Shaping a minibinder against a DUF433 protein

The target was a DUF433 domain-containing protein from an unclassified Chloroflexota bacterium. Its sequence, possibly a single domain of that protein, was: MAVLDMVPKRRHSYAMTATAPPPKARHRLSADVPEATDAHVRHTARVFYRGVVSDAVTAALDTFHWIIEARLRGKRVIATDADTLPGAFEEPVIAGLEALGQERLWLVKRDHPWRRQLWIKGRNMTAGDLARTVAIEGWSAEEAAAQFDLPVEAVVEAQRYAEIARDLIAAEEAENRIVAQGYESQRAAVR

The starting binder had 65 residues, with a small sheet and two helices: MKFMEVRKEILKALEENDVEVLEFRYDGEYAMVDARDKNGEEHLFIFPFEEAEEYLEELREFLRR

Predicted starting complex, target first:
Amino acid sequence: MAVLDMVPKRRHSYAMTATAPPPKARHRLSADVPEATDAHVRHTARVFYRGVVSDAVTAALDTFHWIIEARLRGKRVIATDADTLPGAFEEPVIAGLEALGQERLWLVKRDHPWRRQLWIKGRNMTAGDLARTVAIEGWSAEEAAAQFDLPVEAVVEAQRYAEIARDLIAAEEAENRIVAQGYESQRAAVR
Amino acid sequence: MKFMEVRKEILKALEENDVEVLEFRYDGEYAMVDARDKNGEEHLFIFPFEEAEEYLEELREFLRR
């Protein structure tokens, strides 16, 4: 028996409700780093964090996490002397993130109220939507390309992005499951 | 093959009625379509995938209102 919800209420910010974090659990990180890196961290801690190295490390990693999230959403991170753009700017080369730049031929950024991931160029689907459908159907990249009338390169690019952006995509899919569960509960109640 | 046929029919029905498709999603059981109608109102259409013809009939009737 088919059930169609044709007029859902406008989405509200489901994932934006924050709870207070629990009292902090501290975790120990250990790493061997180059001498220059050790010197930079200790200098940063001395100048800006009252000599507390763990505070300098936390701030640096939180900032880098912010940069990674911006890049996954298709944003650029730049340095500029200008108060406004356009103007001269510098963009850092970030080792380990080159794959995102190399894979942008078929993925584009869109403004969307609750989708932060990249979209397939010319399609009404995110890279995550494509990768999930391909996995469900059990298609090779070549089969998927034929099915969607896309270059194989676009399918491969989307699948690689979905691996790199797994946590972002999973968060957005969890929101979708909440909506689907509400729909199924309404169907069950009407029975 | 069957997936793309169902997807094509859903998208065609929406476009014929001036509904802008924002995202087509498929989870193996449901198709879920975020859409904006000509009045700017946003909708979420949810289709159990296996009975697509019945859902297309319900969709078209809804859009005539």

The site on the target took in a hydrophobic N-terminal stretch, a loop around Asn124, a patch running from Arg132 to Phe148, and a long helix bearing Asn176 and Tyr183. All structures and outcomes here were computed, reflecting a model's assessment of the interface and no laboratory measurement. Each mutant was made from the best binder so far, called the template, and compared with it.

The first mutant combined Ile46Thr with Glu54Lys and was expected to reduce affinity. Ile46, on the binder's third strand, had rested against the target's Tyr183, whereas threonine only grazed the target's Asp5. Binder position 54 had no lasting contact either way, so the loss of hydrophobic packing at 46 seemed the likelier cause.

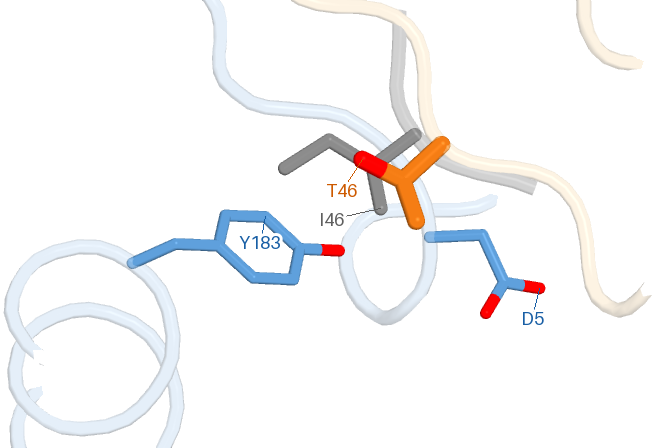
Ile46Thr, with the old side chain in gray, the new one in orange, and the target's Asp5 and Tyr183 in blue. Only one of the repeated predictions is pictured each time, with dashes for its possible hydrogen bonds; a bond that most other predictions lack is treated as absent in the text.

Glu23Lys with Leu59Phe was predicted to reduce affinity sharply, and the binder could not be placed reliably. Glu23, on its first strand, had formed a salt bridge with the target's Arg115, which lysine would probably repel. Leu59 had only brushed the target's Leu4 and Met6, though a bulkier residue there may also have contributed.

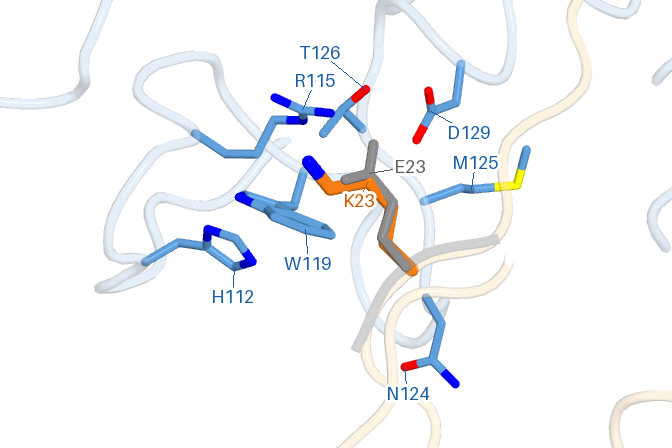
Glu23Lys, laid onto the template's pose, near the target's Arg115, Trp119 and Asp129.

For Met1Tyr with Ile46Trp, a large drop in affinity was expected, and no dependable complex emerged. The binder's Met1 had been at the fringe of the interface, near the target's Gln147. Tryptophan may have been too large for the space isoleucine filled beside the target's Tyr183, although the two changes were not separated.

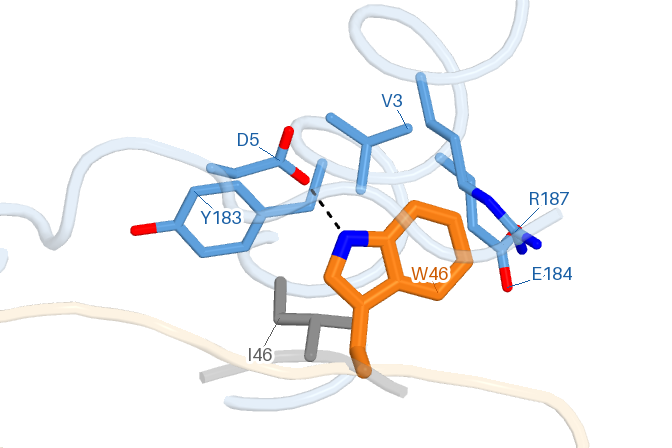
Ile46Trp among the target's Val3, Asp5, Tyr183, Glu184 and Arg187.

Together, Asp27Pro and Ile46Arg were expected to reduce affinity greatly, leaving the binding geometry uncertain. Asp27 lay in a binder loop just within reach of the target's Ile136, and proline could have distorted that turn. Arginine, meanwhile, put a long, charged side chain where a compact hydrophobic one had met the target's Tyr183.

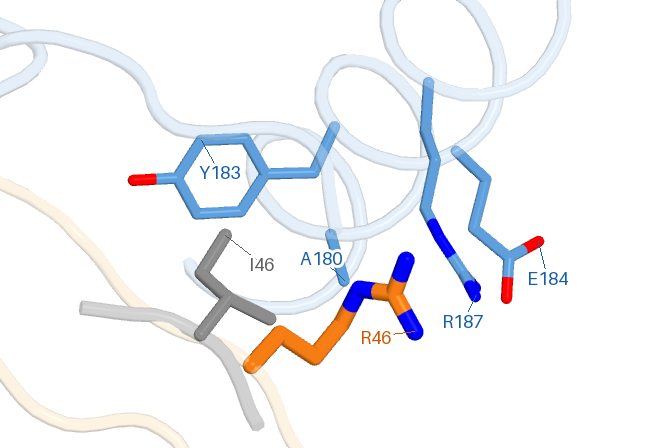
Ile46Arg beside the target's Ala180, Tyr183, Glu184 and Arg187.

Phe3Tyr with Leu22Tyr was expected to enhance affinity, and this mutant became the template. In the binder's first helix, Tyr3 kept phenylalanine's contacts with the target's Thr133 and Phe148 while also reaching Glu137 and Trp139. A ring with a polar tip plausibly suited that mixed surface. Binder position 22 kept the same faint contacts, but could not be denied a share of the credit. Elsewhere, the binder's Arg7 and Pro48 settled against the target's Met125 and Tyr183, respectively.

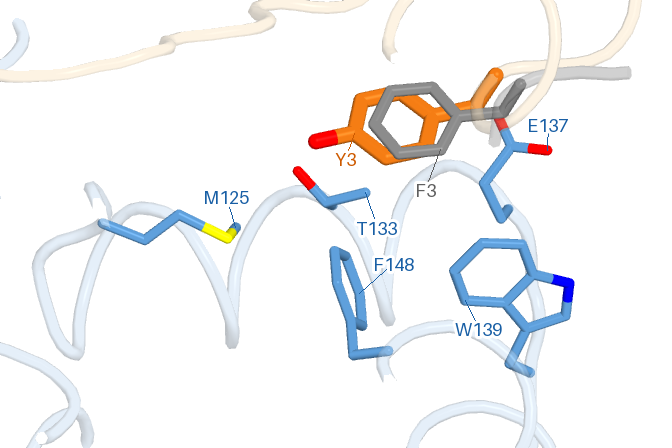
Phe3Tyr with the target's Met125, Thr133, Glu137, Trp139 and Phe148.

Ala31Ile and Glu58Ile enhanced the predicted affinity, and both were carried forward. In the binder's second helix, Glu58 had scarcely reached the target's Val3, but isoleucine packed against both Ala2 and Val3, a sensible match of nonpolar groups. Binder position 31 had no persistent target contact before or after, so any effect was probably indirect. The gain came even though the binder's Tyr3 lost its packing with the target's Glu137, Trp139 and Phe148.

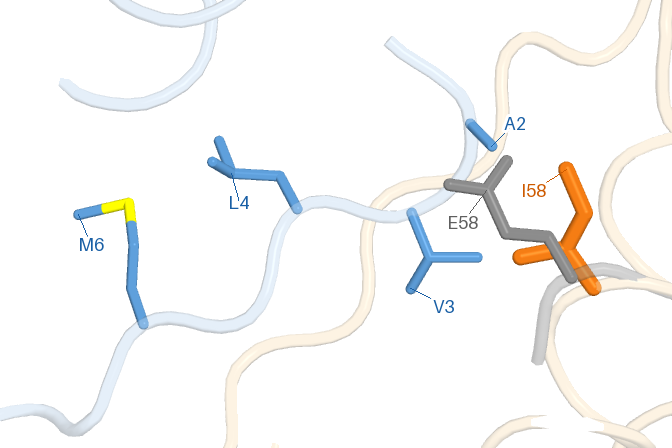
Glu58Ile next to the target's Ala2, Val3, Leu4 and Met6.

Pairing Val21Ser with Ile46Val was expected to reduce affinity severely, and gave no trustworthy arrangement of the two proteins. The binder's Val21 had leaned on the target's Asn124, and its Ile46 on the target's Tyr183. Both changes removed hydrophobic surface, and serine also favors strands less than valine does.

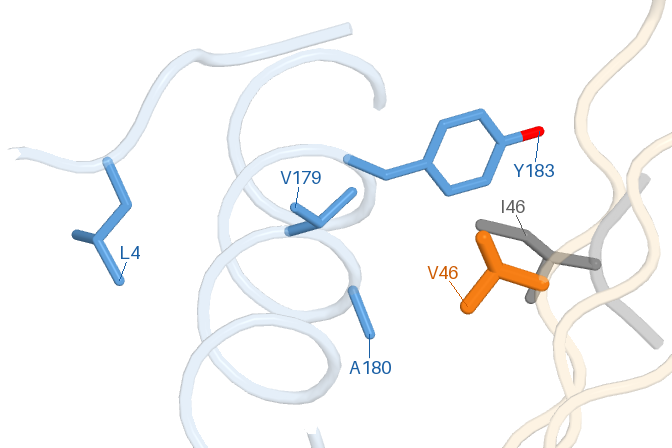
Ile46Val with the target's Leu4, Val179, Ala180 and Tyr183.

Lys38Ala with Ile46Val left the expected affinity about the same, and the template was kept. Val46 still lay against the target's Tyr183, while binder position 38 stayed out of the interface. The binder's Tyr55 gained a hydrogen bond to the target's Arg187. Since valine appeared tolerable at 46, Val21Ser became the likelier cause of the previous result.

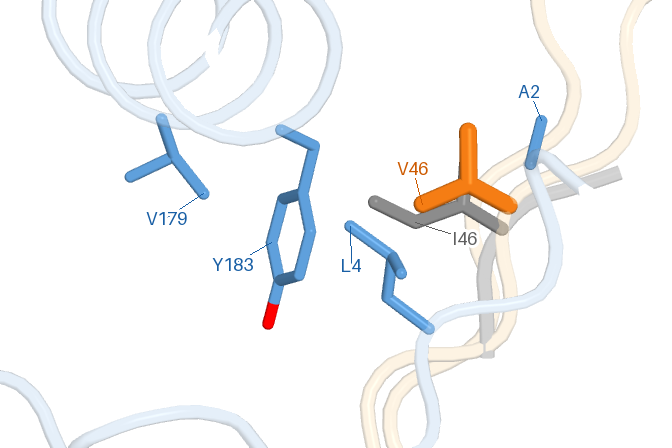
Ile46Val with the target's Ala2, Leu4, Val179 and Tyr183.

With Met32Leu and Ile58Val, affinity was expected to fall. Valine, one carbon shorter than isoleucine, no longer held contact with the target's Ala2 and Val3. Position 32, on the binder's second strand, only skimmed the target's long helix with either residue. Reach may therefore have mattered more at binder position 58 than at 46.

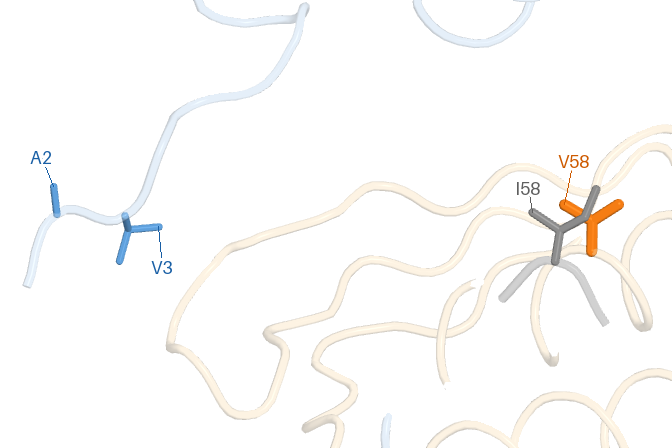
Ile58Val and the target's Ala2 and Val3.

The mutant carrying Gly28Met and Ile58Lys was predicted to reduce affinity substantially. Met28 packed against the target's Ile136, which glycine had hardly touched, while Lys58 left the target's Ala2 and Val3 for Met1. Losing that nonpolar fit, or a flexible glycine in a binder loop, may have outweighed the added contact.

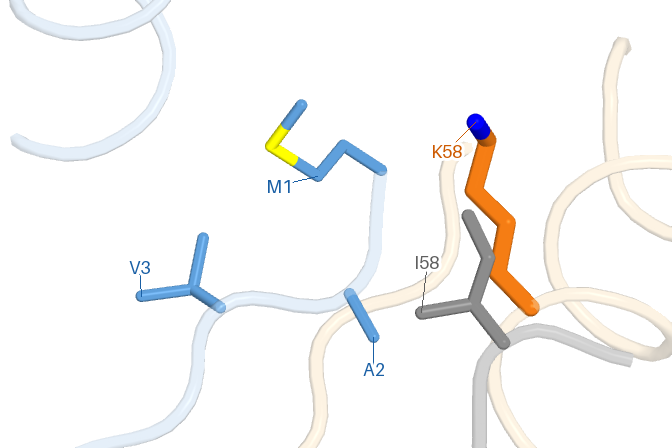
Ile58Lys near the target's Met1, Ala2 and Val3.

Tyr22Glu plus Asp34Leu brought a steep fall in expected affinity. Glu22 retained tyrosine's glancing contacts, and Leu34 packed more closely against the target's Trp114 than aspartate had. The target's Asp129 exchanged contact with the binder's Glu23 for contact with its Arg25. These shifts did not readily explain so large a loss.

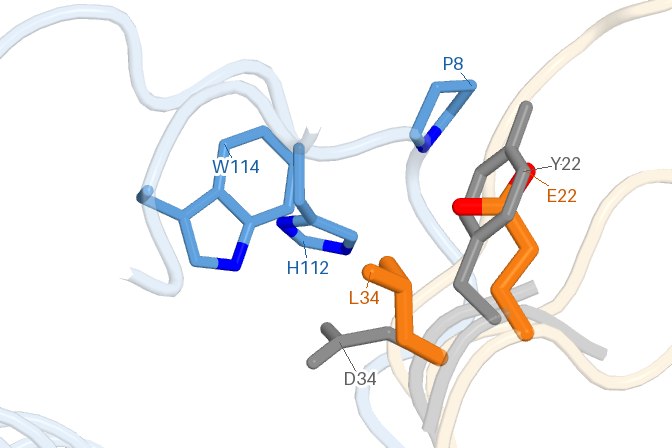
Tyr22Glu and Asp34Leu with the target's Pro8, His112 and Trp114.

Together, Arg7His and Arg25His were expected to enhance affinity, giving a new template. Arg25, on the binder's first strand, had touched the target's Asn176 but sat close to its positively charged Arg115. Histidine both packed against and hydrogen bonded to the target's Arg132, Glu173 and Asn176. Its compact, mostly neutral ring can donate and accept hydrogen bonds, which probably suited this cluster. His7 loosened arginine's contacts with the target's Met125 and Phe148, making His25 the likelier contributor, though it was not tested alone. The binder's Met32 also gained packing with the target's Val179 and Ala180, and its Tyr3 returned to the target's Glu137.

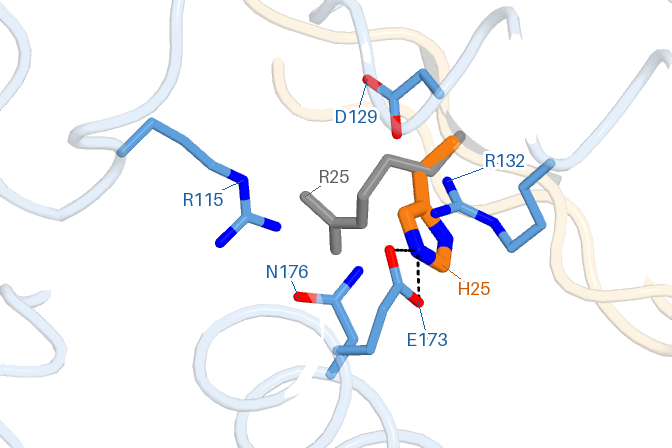
Arg25His amid the target's Arg115, Asp129, Arg132, Glu173 and Asn176.

Tyr3Val with Glu51Arg was expected to reduce affinity by a wide margin. Val3 kept contact with the target's Glu137 but traded Thr133 for Trp139. Glu51, in a binder loop, had made salt bridges with the target's Arg187 and Arg191, whereas arginine placed a positive charge beside Arg187. That reversal offered the simplest explanation, although the binder's His25 also parted from the target's Glu173.

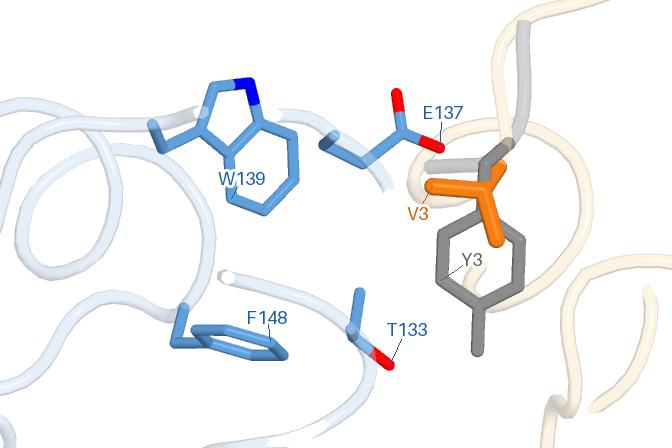
Tyr3Val beside the target's Thr133, Glu137, Trp139 and Phe148.

For Tyr3His and Asp34Tyr, the prediction was much lower affinity, with no reliable placement of the binder. Tyr3 had rested on the target's Thr133 and Glu137, and Asp34 on the target's Trp114. A smaller ring at the first position or crowding at the second could have been responsible.

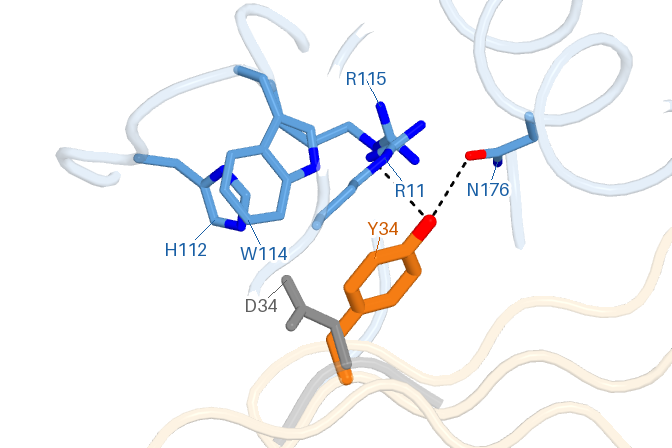
Asp34Tyr near the target's Arg11, His112, Trp114 and Arg115.

Combining Tyr3Arg and Leu44Ile was expected to reduce affinity greatly. Arg3 replaced tyrosine's packing with a salt bridge to the target's Glu137. Binder position 44, previously in light contact with the target's Asp5 and Val179, gained a backbone hydrogen bond to its Val7. These polar links apparently did not repay the lost packing, which extended to the binder's His25 and Met32.

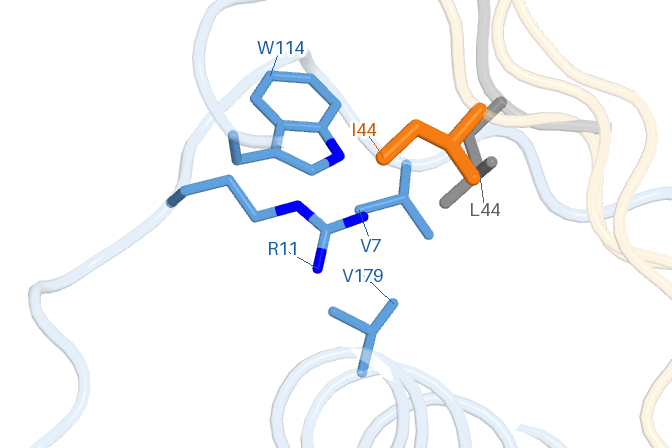
Leu44Ile with the target's Val7, Arg11, Trp114 and Val179.

Phe24Tyr with Leu44Met sharply reduced the predicted affinity, and no convincing complex was found. Phe24 had bonded to the target's Asn124 backbone to backbone, and Leu44 had only grazed the target. Those contacts did not explain why two conservative changes cost so much, though the binder's own packing may have been disturbed.

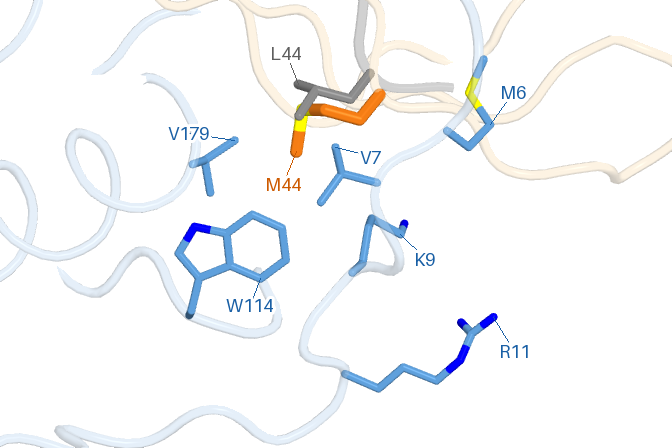
Leu44Met among the target's Met6, Val7, Arg11, Trp114 and Val179.

With Glu23Ala and Phe24Val, a large reduction in affinity was expected. Ala23 still touched the target's Trp119 but lost the salt bridge to Arg115 and the packing with Asp129. Val24 preserved the backbone bond to the target's Asn124. The binder's Asp34 took over the pairing with the target's Arg115, while its His25 lost hold of the target's Glu173. As with the earlier lysine, this suggested a role for Glu23 without isolating it.

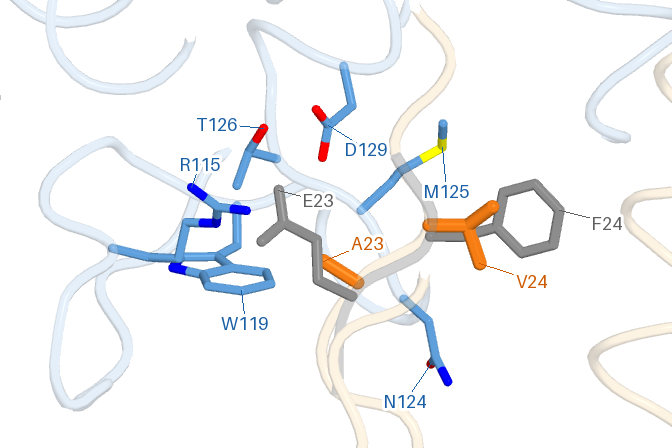
Glu23Ala and Phe24Val with the target's Arg115, Trp119, Asn124 and Asp129.

The best design overall carried Phe3Tyr, Arg7His, Leu22Tyr, Arg25His, Ala31Ile and Glu58Ile, which together were expected to enhance affinity greatly over the start. Its sequence was: MKYMEVHKEILKALEENDVEVYEFHYDGEYIMVDARDKNGEEHLFIFPFEEAEEYLEILREFLRR

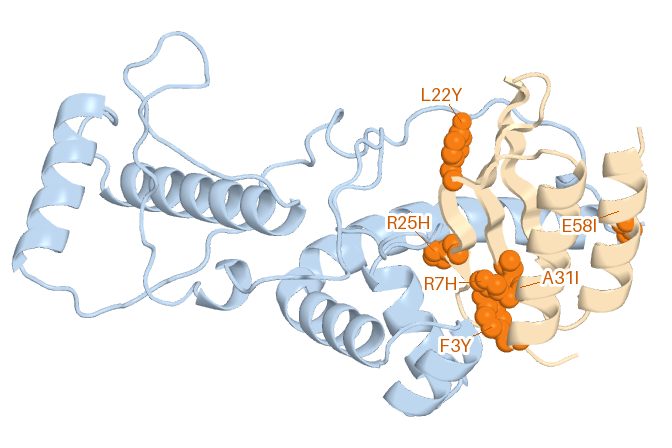
The whole final complex, with the target in pale blue, the binder in pale orange and side chains that differ from the start as orange spheres.

The predictions favored a binder whose first strand anchored the interface. That meant valine at 21 and the backbone at 24 against the target's Asn124, glutamate at 23 for the target's Arg115, and histidine at 25 among the target's Arg132, Glu173 and Asn176. Around that strand, they favored tyrosine at binder position 3, a medium-sized branched hydrophobic residue at 46 for the target's Tyr183, and an acid at 51 for the target's Arg187 and Arg191. Isoleucine fared best at binder position 58, although its packing with the target's N-terminus did not persist in the final model.

Because changes came in pairs, these preferences remained inferences. The predictions argued against positive charges facing the target's arginines, polar or bulky residues at binder position 46, and replacing its Tyr3 with valine, histidine or arginine. They also disfavored mutants with leucine or tyrosine in place of the binder's Asp34, or with a changed loop at 27 or 28, even when a new contact appeared.